The target was the bacterial large ribosomal subunit protein uL29: MKPLNADQLRRMSLAELQKELDNLRNEQYRARVQKTIGQLKDTDSMRQIRRNIARITTIINEKRREANL

The starting binder was a nanobody (VHH): QVQLVESGGGSVQAGGSLRLSCAASGYTSSIDIMGWFRQAPGKEREGVAALNWDDGSTYYADSVKGRFTVSLDNAKNTVYLQMNSLKPEDTALYYCAAKLTFSSDPLDPDPMLYWGQGTQVTVSA

The predicted pose of the binder on its target:
Amino acid sequence: MKPLNADQLRRMSLAELQKELDNLRNEQYRARVQKTIGQLKDTDSMRQIRRNIARITTIINEKRREANL
Amino acid sequence: QVQLVESGGGSVQAGGSLRLSCAASGYTSSIDIMGWFRQAPGKEREGVAALNWDDGSTYYADSVKGRFTVSLDNAKNTVYLQMNSLKPEDTALYYCAAKLTFSSDPLDPDPMLYWGQGTQVTVSA
């Protein structure tokens, strides 16, 4: 899984960021299910999903603060 | 932002071939999956073929395996769909789409973030 670049994320709209966050949350759910049934092959993908969710959430919060100025 | 522009659609008789192109522009370095989707009249949009931008892995719908080939030209940021042995059932509006994040199903249209405008492919019996 590719780490998302913060500069690219900052160029995205709030709507695009929210869709990516929703996509990552769905993938996180699927990975948790796969781990529970012992079928998760690459545990590093769960770490990268978590890190990308954090990166996107940070940028969403930055954009919301800027819009409220 | 990523912009996608399809080309290469047209009309062809059954058994013929077409090659679709999808040129990506903008901030393309973050693309993870890019692929082709189609929608026939009265049907839902479905995944046809997709390519992982990083490792070049390809994915195909069962209905097109052996007939269609997806490929990437990194220098041009362009994904191609070579369609051979075309059937009337392949008639549809073909869309190029891309997303930035990992997906367990590269042919699922729901997580796609960027879409082209579509190019029509018509296959006559």

The site comprised the target's N-terminal loop (M1 to N5), a short helix and loop (D7 to M12), and the largely charged helix that follows (E16 to R30). Both chains are numbered sequentially, without an antibody numbering scheme. All structures and binding outcomes were computed, and none was measured. Each round was compared with the parent, the best design up to that point. The first parent was the starting nanobody, which could not be placed reliably on the target.

Round 1 combined Y27->W in CDR1 with P111->S in CDR3 and left predicted affinity about level. The swaps enlarged an aromatic ring and freed the backbone from a proline, but the binding mode remained uncertain, so no contacts could be assigned. Neither was kept.

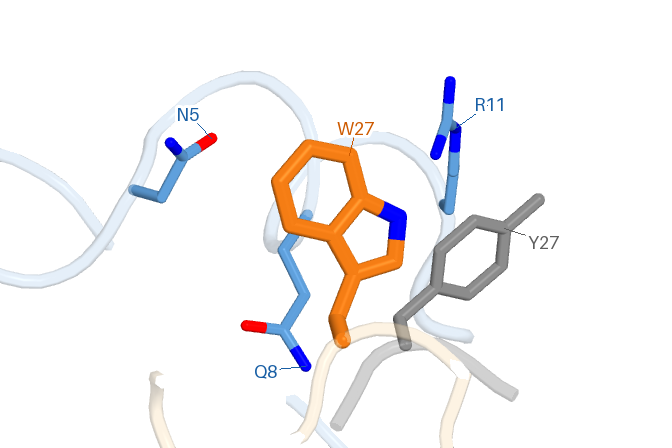
Y27->W near target N5, Q8 and R11, with the old side chain in gray, the new one in orange and target residues in blue. In every panel, a dashed line is a polar contact in that particular model; a bond that most other predictions lack is treated as absent in the text.

In round 2, the variant with Y27->F and the CDR2 swap D54->F was predicted to bind about as strongly as the parent. Trading a hydroxyl and a negative charge for a more hydrophobic surface produced no dependable placement, and the parent stayed.

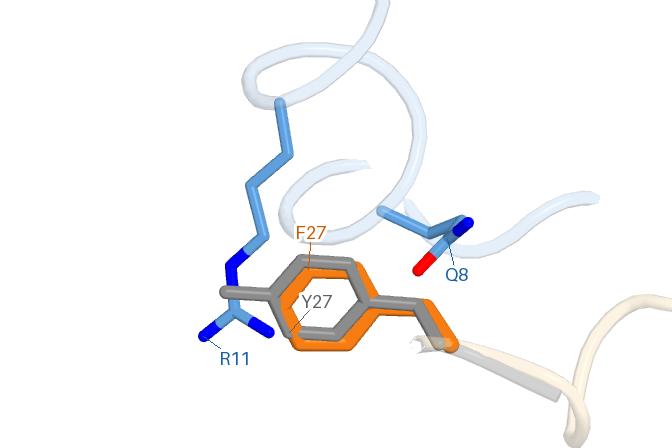
Y27->F beside target Q8 and R11.

Once S104->T and L113->I were introduced into CDR3 in round 3, modelled binding was neither tighter nor weaker. Contacts could now be read: T104 lay against target R30, and I113 against target E16, K19 and E20. They brought no clear advantage, and these conservative swaps were dropped.

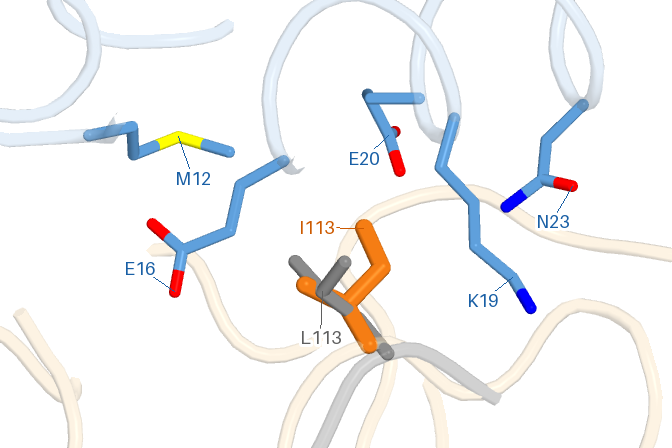
L113->I among target M12, E16, K19, E20 and N23.

Round 4 paired L100->W with P111->Q, both in CDR3, and was expected to weaken binding. Both swaps added bulk, but neither parent nor variant had a trustworthy geometry, so contacts could not explain the decline. The pair was discarded.

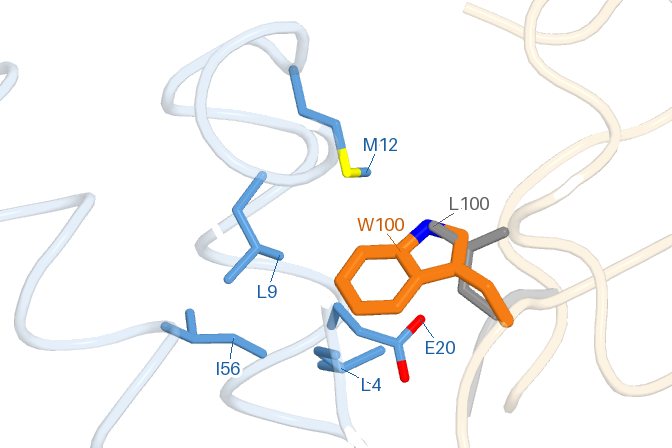
L100->W with target L4, L9, M12, E20 and I56.

The round 5 mutant, S103->Y with D108->Y, looked equivalent to the parent in the prediction. Tyrosines often serve antibody interfaces by offering both a ring and a hydroxyl, but adding them to CDR3 left the placement unresolved. The starting sequence remained the parent.

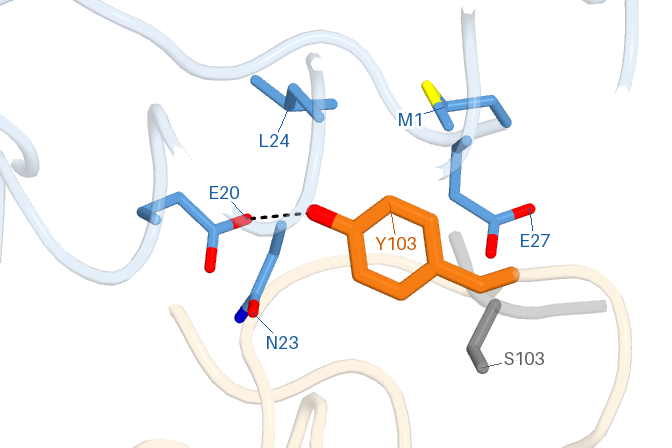
S103->Y near target M1, E20, N23, L24 and E27.

Round 6 combined D105->Q with P111->S and gave a gain in predicted affinity. CDR3 now had a defined position along the target's charged helix, with Q105 against target R30 and the backbone of S111 hydrogen-bonded to target N23. Serine has a backbone NH and a flexibility that proline lacks, which may have helped. However, P111->S had brought no gain alongside Y27->W in round 1, and D105->Q was never tested alone, so the credit belonged to the pair. This variant became the parent.

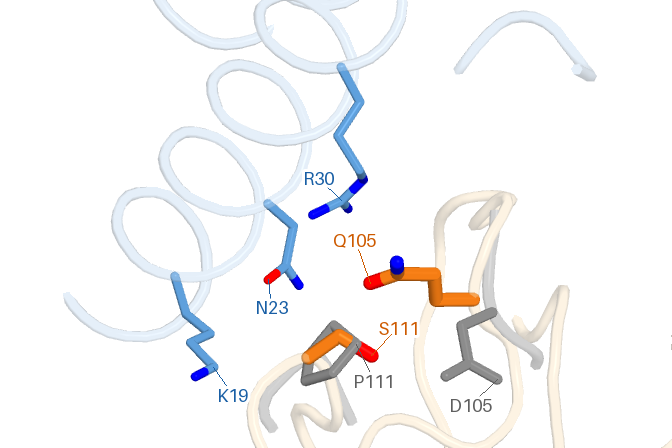
P111->S and D105->Q with target K19, N23 and R30.

In round 7, the single CDR1 swap D32->E was predicted to bind more strongly. D32 had only grazed target K2, whereas E32 formed a hydrogen bond to its backbone, plausibly because the extra methylene extended the same charge farther. Binder D54 gave up its salt bridge with target K2 but rested against that residue and bonded to the backbone of target M1. Binder K99 also came against target N23. E32 was carried forward.

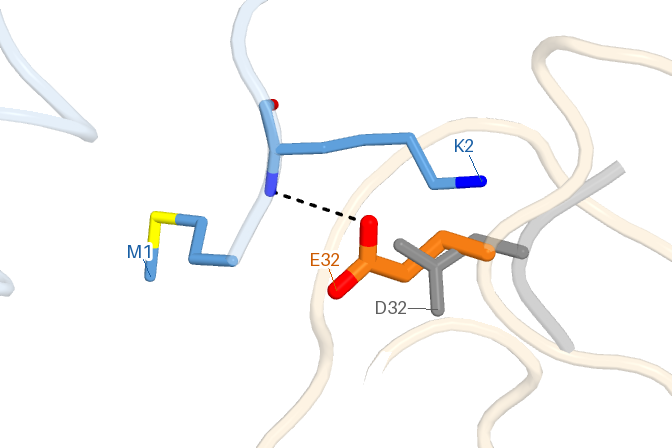
D32->E beside target M1 and K2.

With E32->Y and Q105->N introduced in round 8, the nanobody became a much weaker binder in the model. Y32 lay against target M1 and K2 but lacked the glutamate's hydrogen bond, and the shorter N105 no longer held contact with target R30. Binder I31 and D54 also lost hydrogen bonds to the target's N-terminus. Both ends of the interface suffered, so the loss could not be pinned on either swap, and both were rejected.

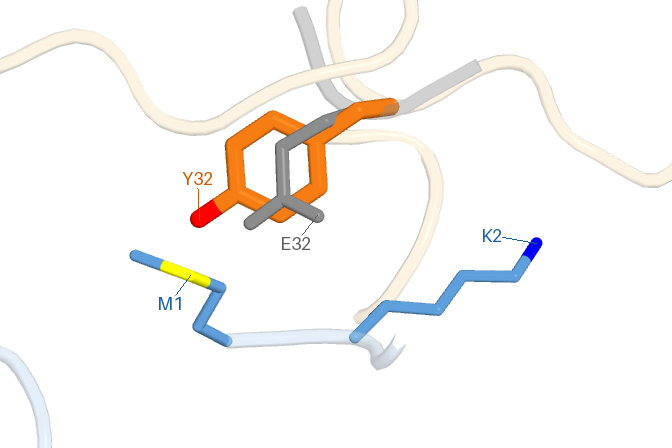
E32->Y beside target M1 and K2.

Round 9, T101->V with S111->N, was expected to weaken binding. In the parent, T101 of CDR3 hydrogen-bonded to target E20 while nestling against target E20 and L24. Valine has a similar shape but no hydroxyl: it kept that packing and reached target L4, yet bonded to target E20 only through its backbone. N111 preserved the backbone bond to target N23, while binder E32 and D54 lost their bonds to the N-terminal backbone. The missing hydroxyl was a plausible cause, and the parent was retained.

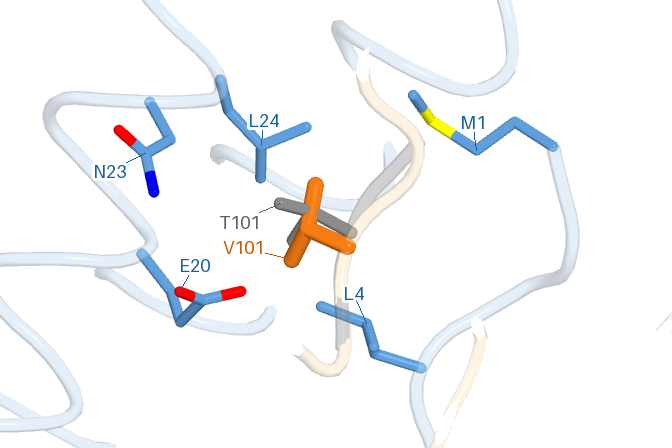
T101->V with target M1, L4, E20, N23 and L24.

The round 10 mutant, T101->I with S103->D, looked like a step backward in the prediction. I101 extended its packing to target M1 and L4 but could not supply the hydroxyl's bond to target E20. S103 had hydrogen-bonded to target E27, and D103 instead put a negative charge next to that glutamate, though it also formed a salt bridge with target R30. Binder S29, I31 and D54 lost hydrogen bonds at the N-terminus. The new contacts apparently did not cover these costs, and neither swap was kept.

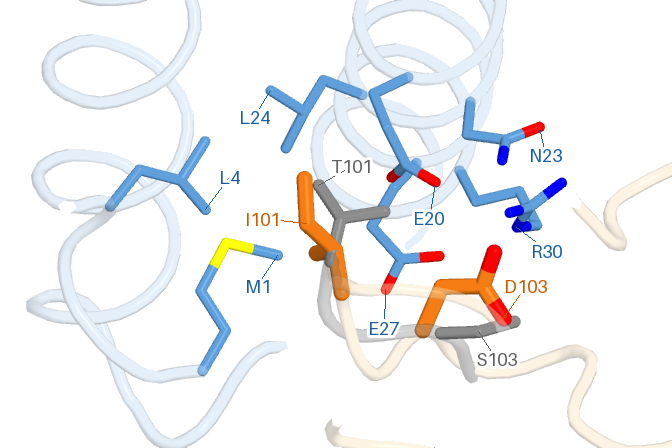
T101->I and S103->D with target M1, L4, E20, L24, E27 and R30.

Round 11 combined T101->Q with S111->D and gave a large loss in predicted affinity. The longer Q101 left target E20, hydrogen-bonding instead to target N52 and the backbone of target K2. Its neighbour L100 gained contact with target L4 but lost its own backbone bond to target E20. D111 still bonded to target N23 through its backbone. New polar partners seemed a poor substitute for the attachment to E20, although the added charge at binder position 111 may also have contributed. The parent stayed.

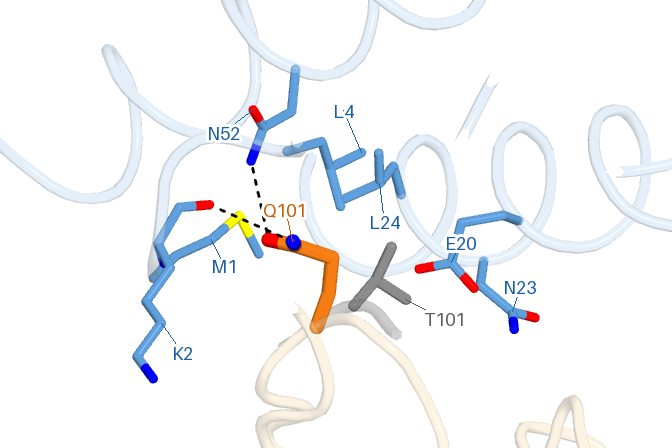
T101->Q with target M1, K2, L4, E20, L24 and N52.

In round 12, the variant with T101->I and F102->I was predicted to bind less strongly. I101 again kept the packing against target E20 and L24 without the hydrogen bond. The ring of F102 had lain against target M1 and E27, which the smaller isoleucine only brushed. Binder E32 exchanged its bond to the backbone of target K2 for a salt bridge with that lysine. Each swap had removed a plausible source of binding, and the pair was dropped.

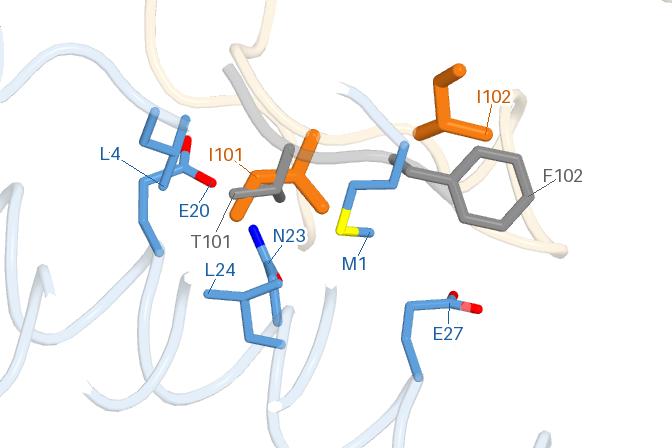
T101->I and F102->I with target M1, E20, L24 and E27.

Once D110->E and L113->A were introduced in round 13, modelled binding became far weaker. In the parent, the backbone of D110 hydrogen-bonded to target K19, and L113 covered target E16, K19 and E20. The variant could no longer be placed reliably. Such long charged side chains have nonpolar stems that leucine can cover and alanine would largely leave exposed, though an effect of E110 on the loop could not be excluded. Both swaps were rejected.

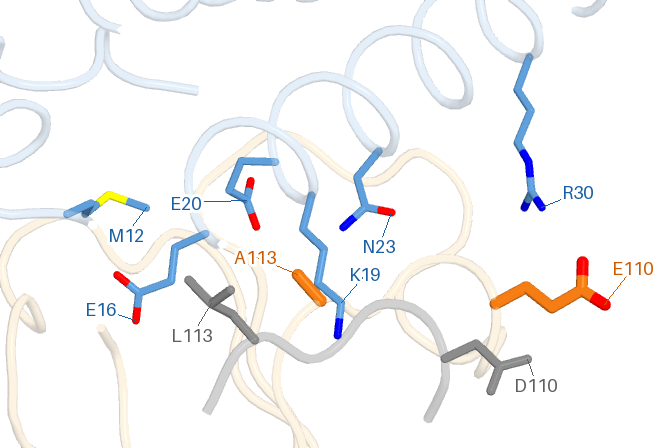
L113->A and D110->E with target E16, K19, E20, N23 and R30.

Round 14 paired K99->T with Q105->R and was expected to weaken binding. T99 traded the lysine's contact with target N23 for a hydrogen bond to target E20, while binder L100 lost its backbone bond to that same glutamate. R105 still reached target R30 but brought positive charges together. That repulsion and the loss of a lysine near the acidic E20 were both possible causes. The parent was unchanged.

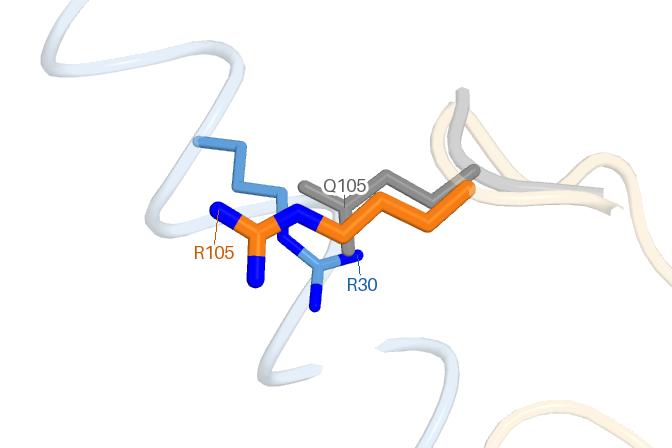
Q105->R beside target R30.

The round 15 mutant, Y27->W with L100->F, looked like an improvement in the prediction. W27 lay against target Q8 and R11, as the tyrosine had. F100 kept the leucine's contact with target M12 and its backbone bond to target E20, and also reached target Q8. Binder T101 gained a backbone bond to target E20, while S103 lost its bond to target E27 and K99 eased away from target N23. The phenyl ring may have filled the space better, but the swaps were not separated, and the still larger tryptophan at position 100 had been part of a predicted loss in round 4. Both were carried forward.

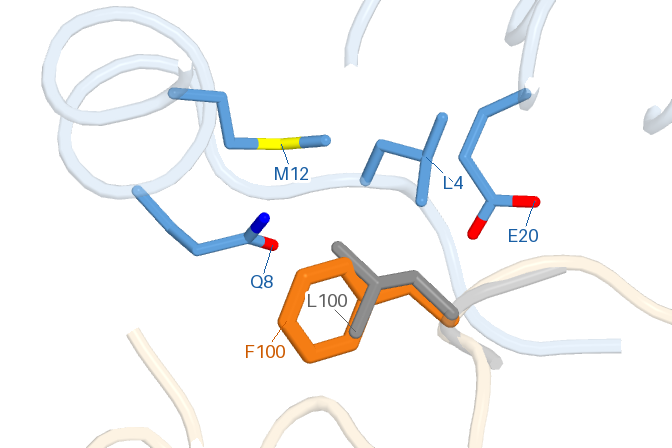
L100->F with target L4, Q8, M12 and E20.

Round 16 tested K99->Q alone and gave a large loss in predicted affinity. Lysine and glutamine both made only glancing contact with target E20 and N23, so direct contacts did not explain the drop. Nearby, binder F100 and T101 lost their backbone bonds to target E20, and binder S30 left target Q8, although the S103 bond to target E27 returned. The lysine may have supported the shape of CDR3 or offered favorable charge near the acidic helix. K99 was retained.

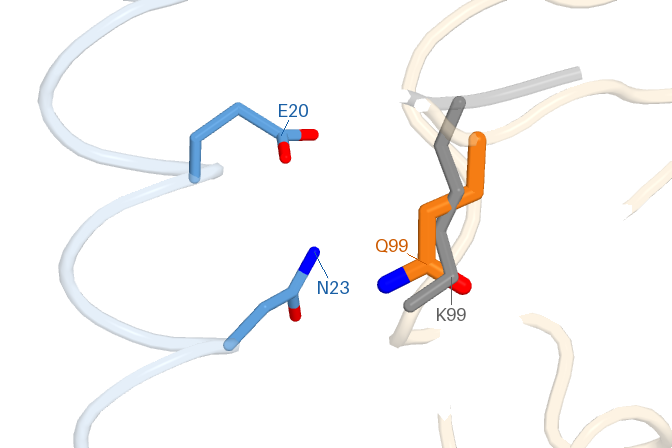
K99->Q near target E20 and N23.

In round 17, the CDR1 variant with S29->Q and I31->F was predicted to bind more strongly. S29 had offered only a backbone bond to target K2. Q29 lay along target K2, L4, N5 and Q8, hydrogen-bonded to the backbone of target P3 and N5, and bonded to target Q8 through its own backbone. A long amide suits exposed backbone because it can both donate and accept hydrogen bonds. F31 simply kept the isoleucine's backbone bond to target K2. Binder T28 gained bonds to target Q8 and contact with target R11, while binder Q1 left target R11 and M12. The contacts pointed to Q29, without isolating it, and the pair entered the parent.

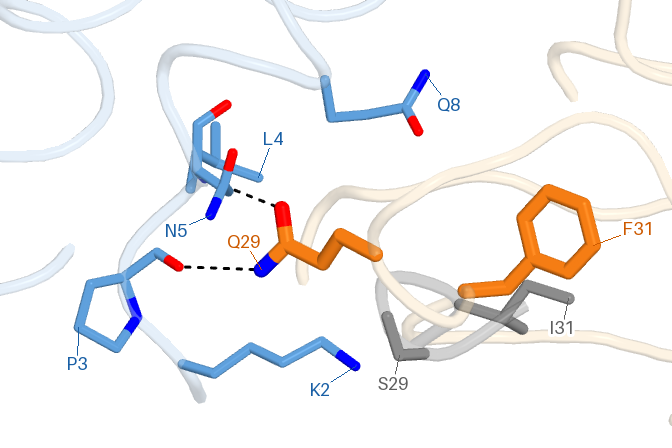
S29->Q and I31->F with target K2, P3, L4, N5 and Q8.

With K99->G and F100->L introduced in round 18, the nanobody became a much weaker binder in the model. G99 made no lasting contact with the target. L100 touched target L4, M12 and E20 but lacked the phenylalanine's contact with target Q8 and its backbone bond to target E20. Binder T28 and Q29 also lost some of their contacts. The result agreed with the earlier sensitivity at K99, although the smaller side chain at position 100 may have added to it. Neither swap was kept.

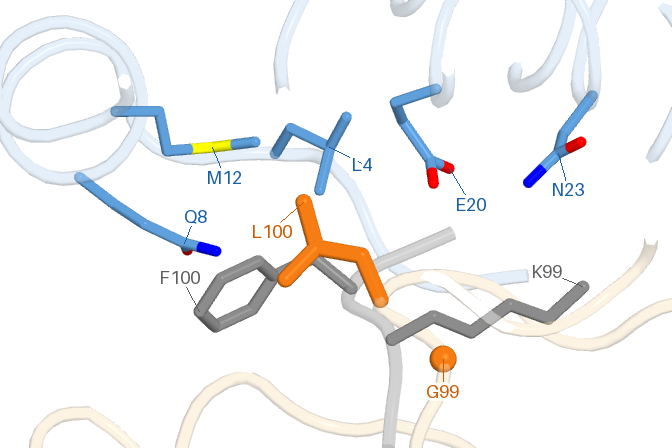
F100->L and K99->G with target L4, Q8, M12, E20 and N23.

Round 19, E32->W with T101->N, was expected to weaken binding sharply. E32 by then only skimmed target M1 and K2, whereas T101 bonded to target E20 through both backbone and side chain and lay against target L24. Neither new residue held a stable contact. The nanobody shifted on the target, pulling binder T28 off target Q8 and R11, and fresh contacts from binder F31 and F100 evidently did not compensate. Both swaps were discarded.

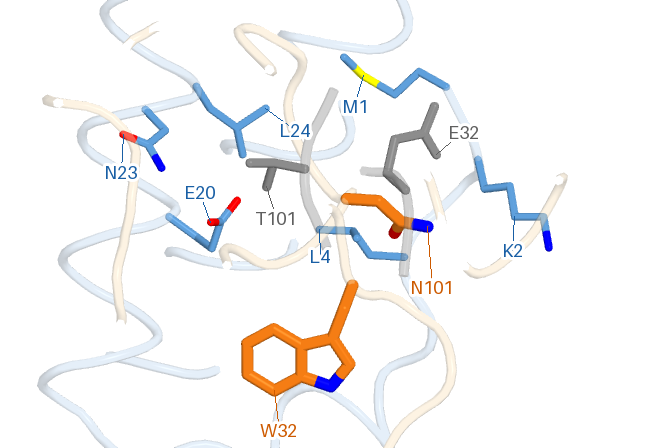
T101->N and E32->W with target M1, K2, L4, E20, N23 and L24.

The best design overall came from round 17 and carried Y27->W, S29->Q, I31->F, D32->E, L100->F, D105->Q and P111->S. It had a confidently modelled interface and was predicted to bind far better than the start.

Its sequence was: QVQLVESGGGSVQAGGSLRLSCAASGWTQSFEIMGWFRQAPGKEREGVAALNWDDGSTYYADSVKGRFTVSLDNAKNTVYLQMNSLKPEDTALYYCAAKFTFSSQPLDPDSMLYWGQGTQVTVSA

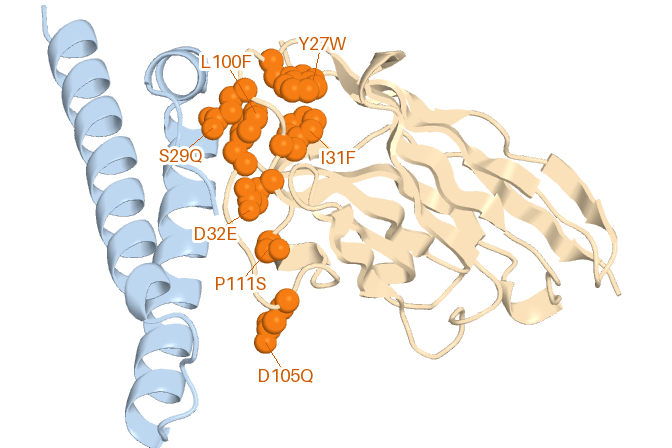
The whole final complex, with the target in pale blue, the binder in pale orange and the side chains that differ from the start as orange spheres.

Taken together, the predictions favored a binder that held both the target's N-terminal region and its charged helix. The N-terminal region called for hydrogen bonds: from binder T28 to target Q8, from a long amide at binder position 29 to the exposed backbone, and from binder S30 and the backbone of F31 to target K2, which also formed a salt bridge with binder D54. Glutamate was preferred to aspartate at binder position 32, although its final contact was slight.

Along the helix, the predictions favored CDR3 built around target E20, with phenylalanine at binder position 100 reaching target Q8 and M12, and threonine at 101 supplying both a hydroxyl and compact packing. Binder F102 lay against target M1 and E27, S104 bonded to target E27, and a long neutral amide at 105 met target R30. The backbones of binder D110 and S111 bonded to target K19 and N23, while binder L113 and Y114 covered the helix around target E16.

The clearest change to avoid was replacing binder K99, despite its sparse contacts. On the weaker evidence of paired swaps, the predictions also disfavored every replacement tried for binder T101, aromatic rings at 32, smaller side chains at 102 and 113, and like charges beside target E27 or R30.